Client: The target is a response regulatory domain-containing protein from Thalassobaculum, possibly just one domain of it: MGPRTALVADDCALTREVHADLLRSIGLAVTAVGSGNAAAEAVRRAIAAHRRVYDLTLLDFDMADGDGLSSARQIRSAQAGLWAAPLLCVTGHRLDRVEPACFAAGFDAVLSKPFRLETVARWLRNPAVG

My starting nanobody, numbered sequentially rather than by an antibody scheme, is: QVQLVESGGGLVQPGGSLRLSCVDSRSISNILRRNWYRQAPGKERELVAALNRGGRTNYADSVKGRFTISRDNAKNTVYLQMRDLKPEDTAVYYCNLFLRSVDDDDPWGQGTQVTVSS

Structure prediction before any mutation:
């Protein structure tokens, strides 16, 4: 039984590393990528190689080369028929401005930057199913 | 906790149907996910169905194709439609809300008994 895995996507390298380090601090094996298209590709590769999804995915809302909404749609399409693990959006925008689009794209929650680690960690303790 | 009230349980024959209801009498806002759990005697509580804020549903493998979770926001009610019930579905069923804020306790209902026996 291997460690639980996470995917982090943010086009700001410093923010990406901070988020990845936070998730590693609670024991996750983290894959960190710099764009929404890279995130979707990482998901497709994980499914192709292991028939499994990341246990948690954290996407920035604004990214060059595939934003958070586009990435979420690609990820949910790739996961069709598999366990739909938590997919969380992080943003510097006002939550009420972006949440409707985020939920429509397949996100389970939208978080303000900076976020409290507990807000993310509770999704691992309370998976929807699986 | 007293703000969630389940109903609709009972005794049913195998193959039968029941519809559980859970009313949120306080009209709680900022709900990210609505859940149904069940607990059979001597077993751990397990999640059987979930409905997220965007409308996406997830089900335990043991109930897929037989159970449907839905909601009526005007009535502050979440439902679990159970069809083709089996003896192994016998349990106390609980509704639960997963809230946005980590500072609030996620509320639980008191439970409703479902018994499937011939």
């Amino acid at each position: 039984m291997g460690p639980r895995t996470a995917l982090v996507a943010d086009d700001c390298a410093l923010t990406r590393e901070v988020h990845a380090d936070l998730l590693r601090s609670i024991g996750l094996a983290v894959t960190a990528v710099g764009s929404g298209n890279a995130a979707a590709e990482a998901v497709r590769r994980a499914i192709a190689a292991h028939r499994r999804v990341y246990d948690l995915t954290l996407l920035d809302f604004d990214m060059a080369d595939g934003d958070g909404l586009s990435s979420a749609r690609q990820i949910r399409s790739a996961q069709a028929g598999l366990w739909a693990a938590p997919l969380l959006c992080v943003t510097g925008h006002r939550l009420d401005r972006v949440e409707p689009a985020c939920f429509a794209a397949g996100f389970d929650a939208v978080l303000s930057k900076p976020f409290r680690l507990e807000t993310v960690a509770r999704w691992l303790r309370n998976p929807a199913v699986g | 906790q007293v703000q969630l009230v389940e109903s609709g349980g009972g005794l049913v024959q195998p193959g039968g149907s029941l519809r559980l209801s859970c009313v949120d009498s306080r009209s709680i806002s900022n709900i990210l996910r609505r859940n149904w759990y069940r607990q059979a005697p001597g077993k751990e509580r397990e999640l059987v169905a979930a409905l997220n804020r965007g409308g996406r549903t997830n089900y335990a493998d043991s109930v897929k194709g037989r159970f449907t979770i839905s909601r009526d926001n005007a009535k502050n009610t979440v439902y679990l439609q159970m069809r083709d019930l089996k003896p192994e579905d016998t349990a106390v069923y609980y509704c639960n809300l997963f809230l946005r804020s980590v500072d609030d306790d996620d509320p639980w209902g008191q439970g409703t008994q479902v018994t499937v026996s011939s």

Where does it sit?

Consultant: The structures, and every verdict on binding, are computed rather than measured. The binder's CDR3 lies against the target's helix around Arg122 and Trp123, forming salt bridges with target Glu99, Arg116 and Arg122. CDR1 reaches Trp123 and the tail beyond it, while CDR2 meets Arg76, Phe103 and Asp108.

Client: Does the R53L, R56S mutant weaken or strengthen the predicted association?

Consultant: It weakens it. In CDR2, Arg53 rests on the target's Phe103, and Arg56 pairs with Asp108, though close to the like-charged Arg76. The mutant has no reliable pose. Losing that salt bridge may matter, but the mutations cannot be separated.

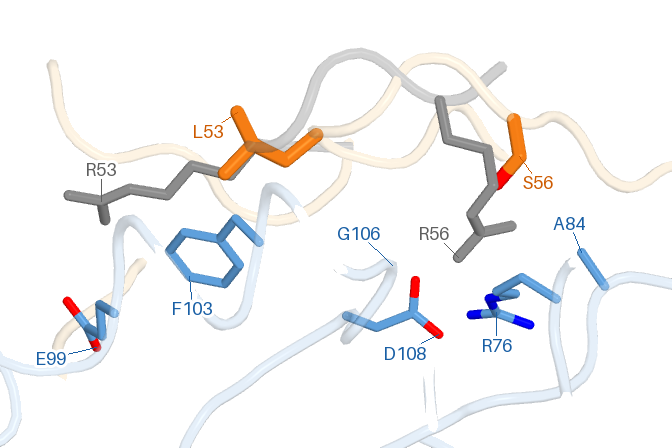
R53L and R56S near target Arg76, Phe103 and Asp108, with old side chains gray, new ones orange and target residues blue. The close-ups each come from a single predicted structure, whose polar contacts are dashed; the text counts only contacts that most of the models share.

Client: So if I introduce G54L, does predicted binding go down?

Consultant: Yes, sharply. Gly54 in CDR2 only grazes the target's Phe103, and with leucine no convincing complex emerges. The loop may need glycine's small size or backbone freedom.

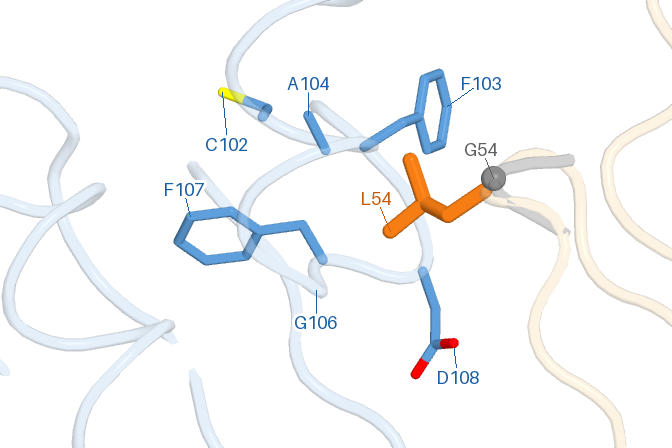
G54L, laid onto the parent's pose, near target Phe103 and Gly106.

Client: Briefly: R33I and binding?

Consultant: Predicted to impair it badly. Arg33 in CDR1 hydrogen-bonds to the backbone of the target's Asn126 and leans on Ala128. Isoleucine's side chain cannot make that bond, which may be why the placement becomes uncertain.

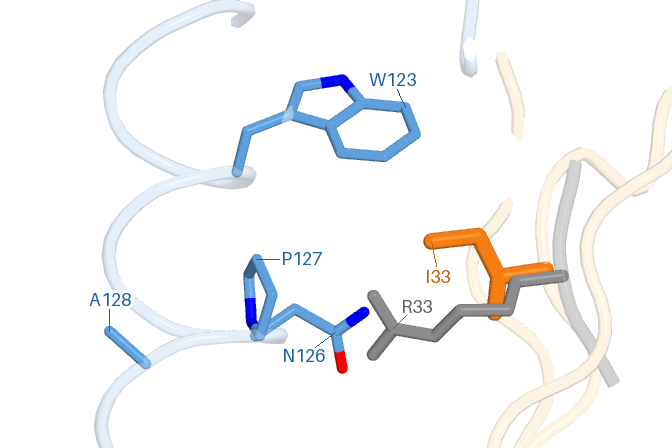
R33I beside target Asn126 and Ala128.

Client: Explain whether R33K with F98I gains or loses affinity against the parent.

Consultant: It is predicted to lose a great deal, with no dependable pose. Lysine keeps Arg33's charge but has less reach, while isoleucine removes the CDR3 ring lying on target Arg122, Trp123 and Asn126. Either could be responsible.

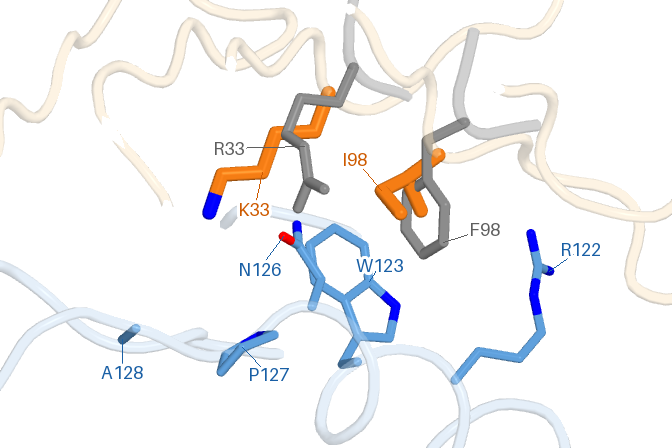
R33K and F98I with target Arg122, Trp123 and Asn126.

Client: Does the A50V, D103Q mutant bind less well than the parent?

Consultant: Yes, far less well in the prediction, and its position is unresolved. Valine adds bulk where CDR2's Ala50 meets target Ala128, and glutamine removes the charge pairing CDR3's Asp103 with target Arg116. Crowding and the lost salt bridge are both plausible causes.

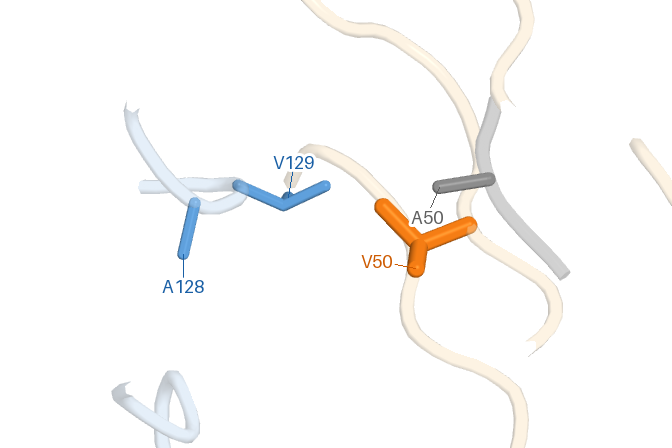
A50V beside target Ala128 and Val129.

Client: Do R33S and L99I together weaken or strengthen the association?

Consultant: They weaken it greatly, by prediction, leaving no trustworthy pose. Serine is probably too short for Arg33's bond to target Asn126. CDR3's Leu99 bonds to target Arg122 through its backbone, which a beta-branched isoleucine might disturb.

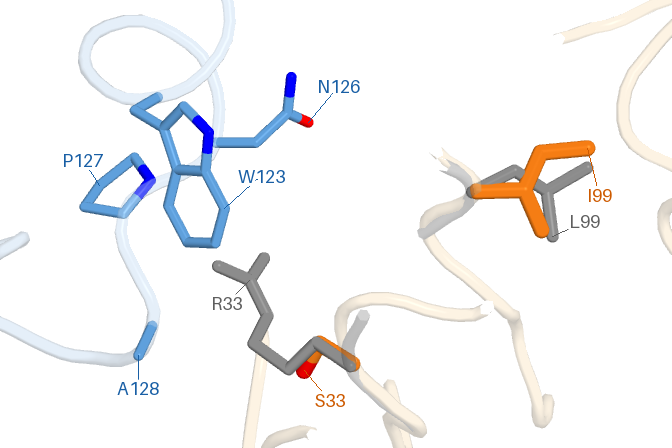
R33S and L99I, laid onto the parent's pose, with target Trp123, Asn126 and Ala128.

Client: If I introduce S101R, does binding go down?

Consultant: Yes, it is expected to drop steeply, and no clear pose remains. Ser101 in CDR3 makes only glancing contact with the target's Arg122, so an arginine here may bring like charges together.

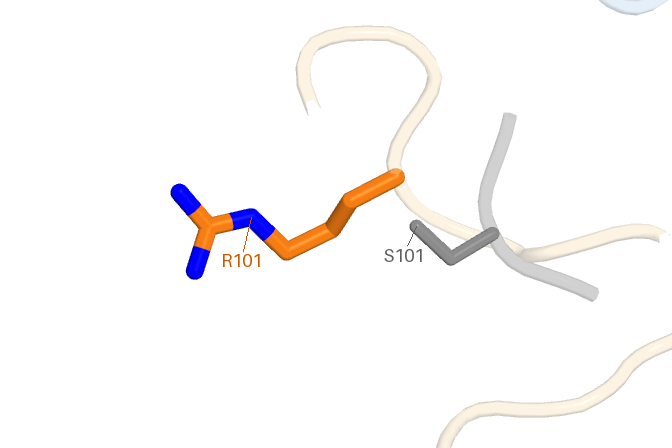
S101R, with no target residue close enough to draw.

Client: Briefly: L32F and binding?

Consultant: Predicted to improve it greatly. Leu32 in CDR1 touches only the target's Trp123, whereas phenylalanine also reaches Ala109, Leu111 and Thr119, apparently filling a largely hydrophobic patch. Binder Arg53 gains a salt bridge to Glu99, and binder Asn58 and Lys64 bond to the tail's backbone, although the Arg33–Ala128 and Asn52–Asp108 contacts go. This becomes the parent.

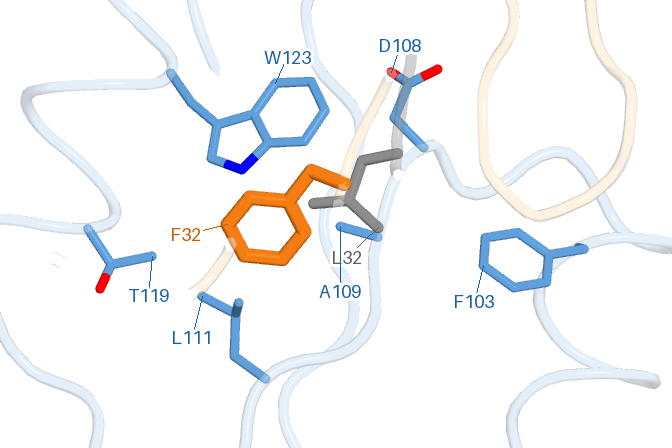
L32F among target Ala109, Leu111, Thr119 and Trp123.

Client: Explain whether L99V with D106T gains or loses affinity.

Consultant: Predicted affinity falls heavily, with no credible pose. Both CDR3 residues hold the target's Arg122, Leu99 by its backbone and Asp106 by a salt bridge. Threonine cannot supply that charge, though valine may share the blame.

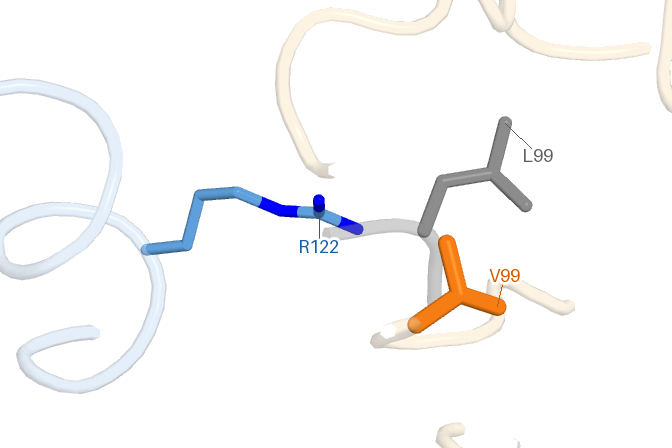
L99V beside target Arg122.

Client: Does R56F bind less well than the parent?

Consultant: No, it is predicted to bind better. In this parent, Arg56 sits by the target's Arg76 without its earlier salt bridge. Phenylalanine presumably relieves the repulsion, and it nestles against Arg76, Ala105 and Gly106.

The pose shifts too. Binder Tyr37 meets Pro127, Leu47 meets Trp83, and Phe32 trades Leu111 and Thr119 for Phe103, while Arg33 loses its bond to Asn126. R56F joins L32F in the parent.

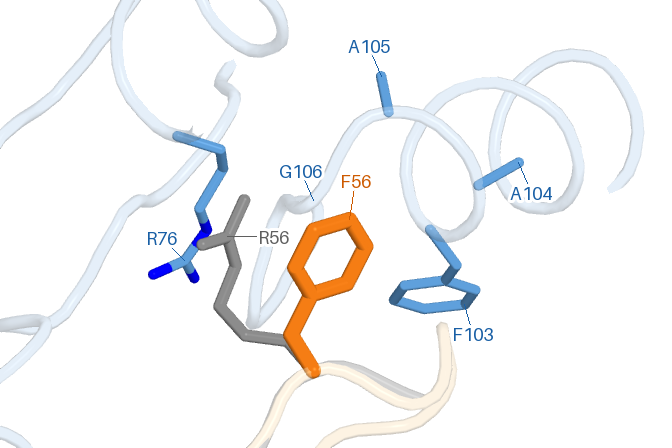
R56F by target Arg76, Ala105 and Gly106, with the old binder laid onto the new pose.

Client: Does R33E with N58Y weaken or strengthen the association?

Consultant: The prediction is much weaker, with no settled pose. Arg33 now lies on target Trp123, and CDR2's Asn58 fits against Trp83 and Ala84, bonding to the Ala84 backbone. Reversing the charge at one or enlarging the other could spoil these contacts.

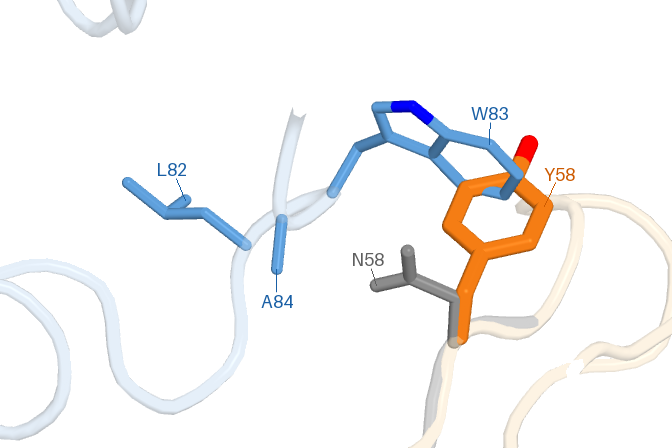
N58Y, laid onto the parent's pose, near target Trp83 and Ala84.

Client: And if I introduce S101A, does binding go down?

Consultant: Yes, the predicted binding drops. Where serine just brushes the target's Arg122, alanine makes a backbone hydrogen bond to it, but binder Asp103 loses its salt bridge to Arg116. Serine may help shape the loop for that pairing.

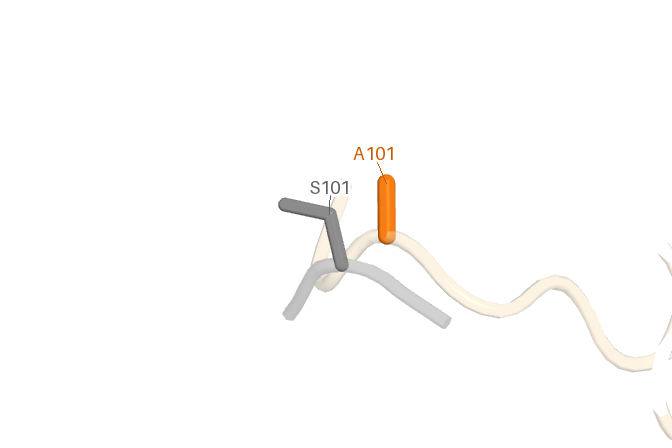
S101A, with no target residue near enough to show.

Client: Briefly: F98Y and binding?

Consultant: It impairs modelled binding. Phe98 lies against both Arg122 and Trp123 of the target, while tyrosine keeps only Trp123. The added hydroxyl may displace the ring.

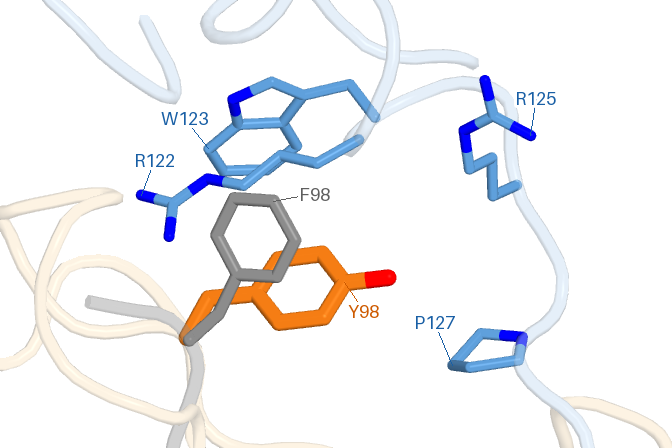
F98Y with target Arg122 and Trp123.

Client: Explain whether F56Y with F98R gains or loses affinity.

Consultant: It loses predicted affinity. Tyr56 keeps the target's Arg76 but gives up Ala105 and Gly106. Arg98 retains contact with Arg122 and Trp123 and bonds to the Arg122 backbone, yet puts two positive charges together. Binder Tyr37 also leaves Pro127. Neither mutation can be singled out.

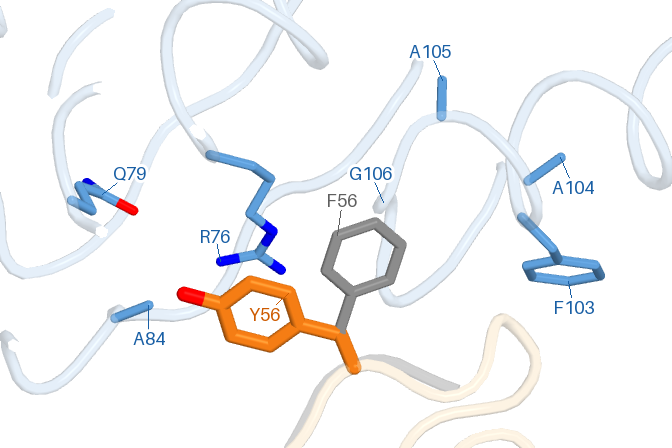
F56Y near target Arg76, Ala105 and Gly106.

Client: Does the F56N, N58L mutant bind less well than the parent?

Consultant: Yes, it is computed to bind far less well, in a different pose. Asn56 touches the target's Trp83 instead of Arg76, Ala105 and Gly106. Leu58 meets Trp83 and Val129 but lacks the hydrogen bond to Ala84. Swapping polar and nonpolar character at these positions seems to unseat CDR2.

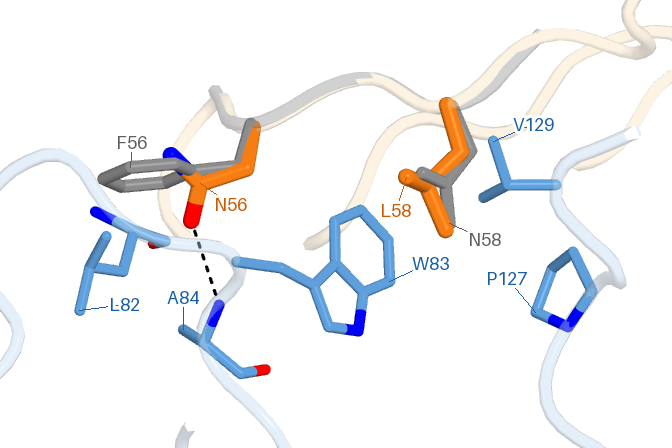
F56N and N58L near target Trp83, Ala84 and Val129, with the old binder laid onto the new pose.

Client: Does G54P weaken or strengthen the association?

Consultant: It is predicted to weaken it severely. Glycine's light touch on target Phe103 gives way to no consistent contact. The pose shifts, breaking the binder-to-target contacts Phe32–Phe103, Leu47–Trp83 and Asn52–Gly106. Together with G54L, this suggests the loop depends on glycine's flexibility or smallness.

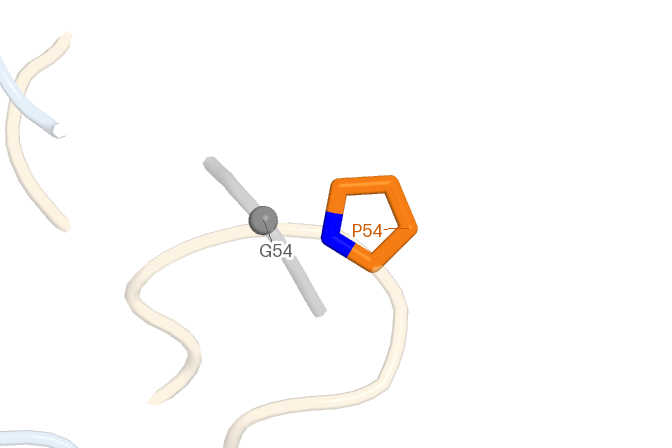
G54P, with the old binder laid onto the new pose and no target residue close enough to draw.

Client: If I introduce F56Y and L99D, does binding go down?

Consultant: Yes, markedly in the prediction, and the pose becomes doubtful. Tyrosine adds a hydroxyl to the ring facing target Arg76, Ala105 and Gly106. Aspartate puts a charge on the residue whose backbone holds Arg122, perhaps disturbing CDR3. Their separate effects are unknown.

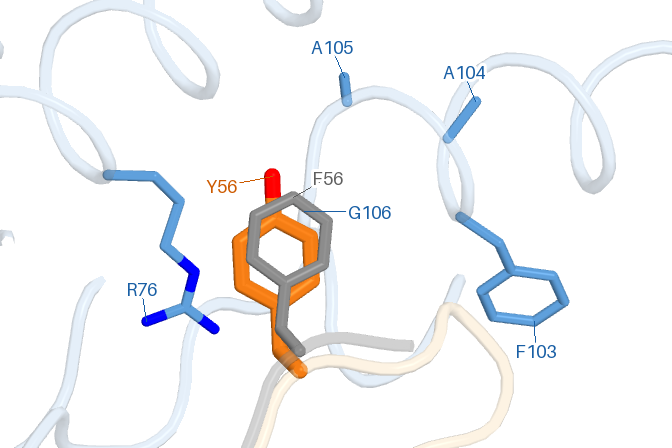
F56Y with target Arg76, Ala105 and Gly106.

Client: Briefly: F32L with R53P, and binding?

Consultant: Predicted to improve it. Returning to Leu32 keeps the target's Trp123 but gives up Phe103 and Ala109, while Pro53 rests on Phe103 as arginine does. The contacts do not explain the gain. Proline may stiffen CDR2 in a useful shape, but neither mutation is isolated. Both are kept.

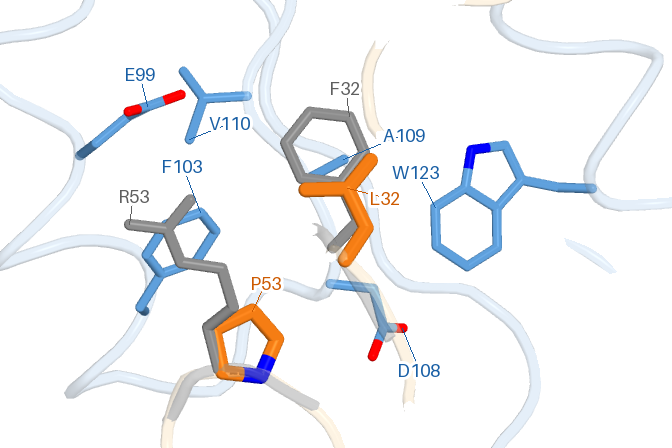
F32L and R53P near target Phe103, Ala109 and Trp123.

Client: Which design is best overall?

Consultant: That mutant, which differs from the start only by R53P and R56F. It has a confidently modelled interface and far better predicted binding: QVQLVESGGGLVQPGGSLRLSCVDSRSISNILRRNWYRQAPGKERELVAALNPGGFTNYADSVKGRFTISRDNAKNTVYLQMRDLKPEDTAVYYCNLFLRSVDDDDPWGQGTQVTVSS

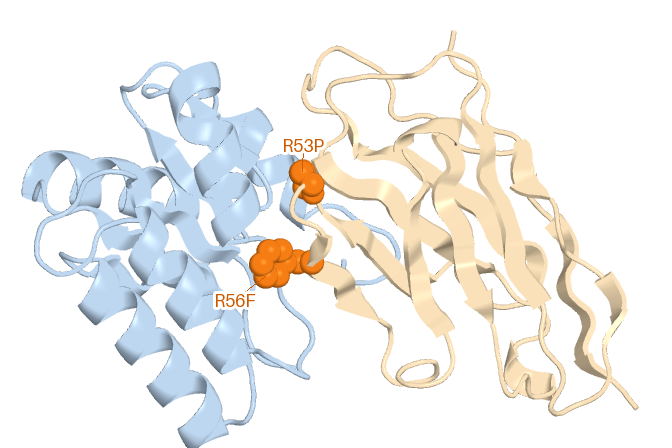
The final complex, with the target pale blue, the binder pale orange and the side chains that differ from the start as orange spheres.

Client: What does this target want from a binder?

Consultant: The predictions favor nonpolar contacts flanked by complementary charges. On the binder, that means Phe56 against target Arg76, Ala105 and Gly106, Phe98 against Arg122 and Trp123, and Pro53 on Phe103. Position 32 suits a hydrophobic side chain on Trp123: phenylalanine helps in the starting design, but leucine serves alongside Pro53 and Phe56.

They also favor keeping binder Asp103, Asp106 and Arg100 paired with target Arg116, Arg122 and Glu99, respectively, and Asn52 and Asn58 bonded to the backbones of Gly106 and Ala84. Support for these comes from contacts and double mutants, so it is less direct.

They disfavor replacing binder Gly54, Ser101 or Arg33, adding a hydroxyl to Phe98, and placing positive charges beside the target's Arg76 or Arg122.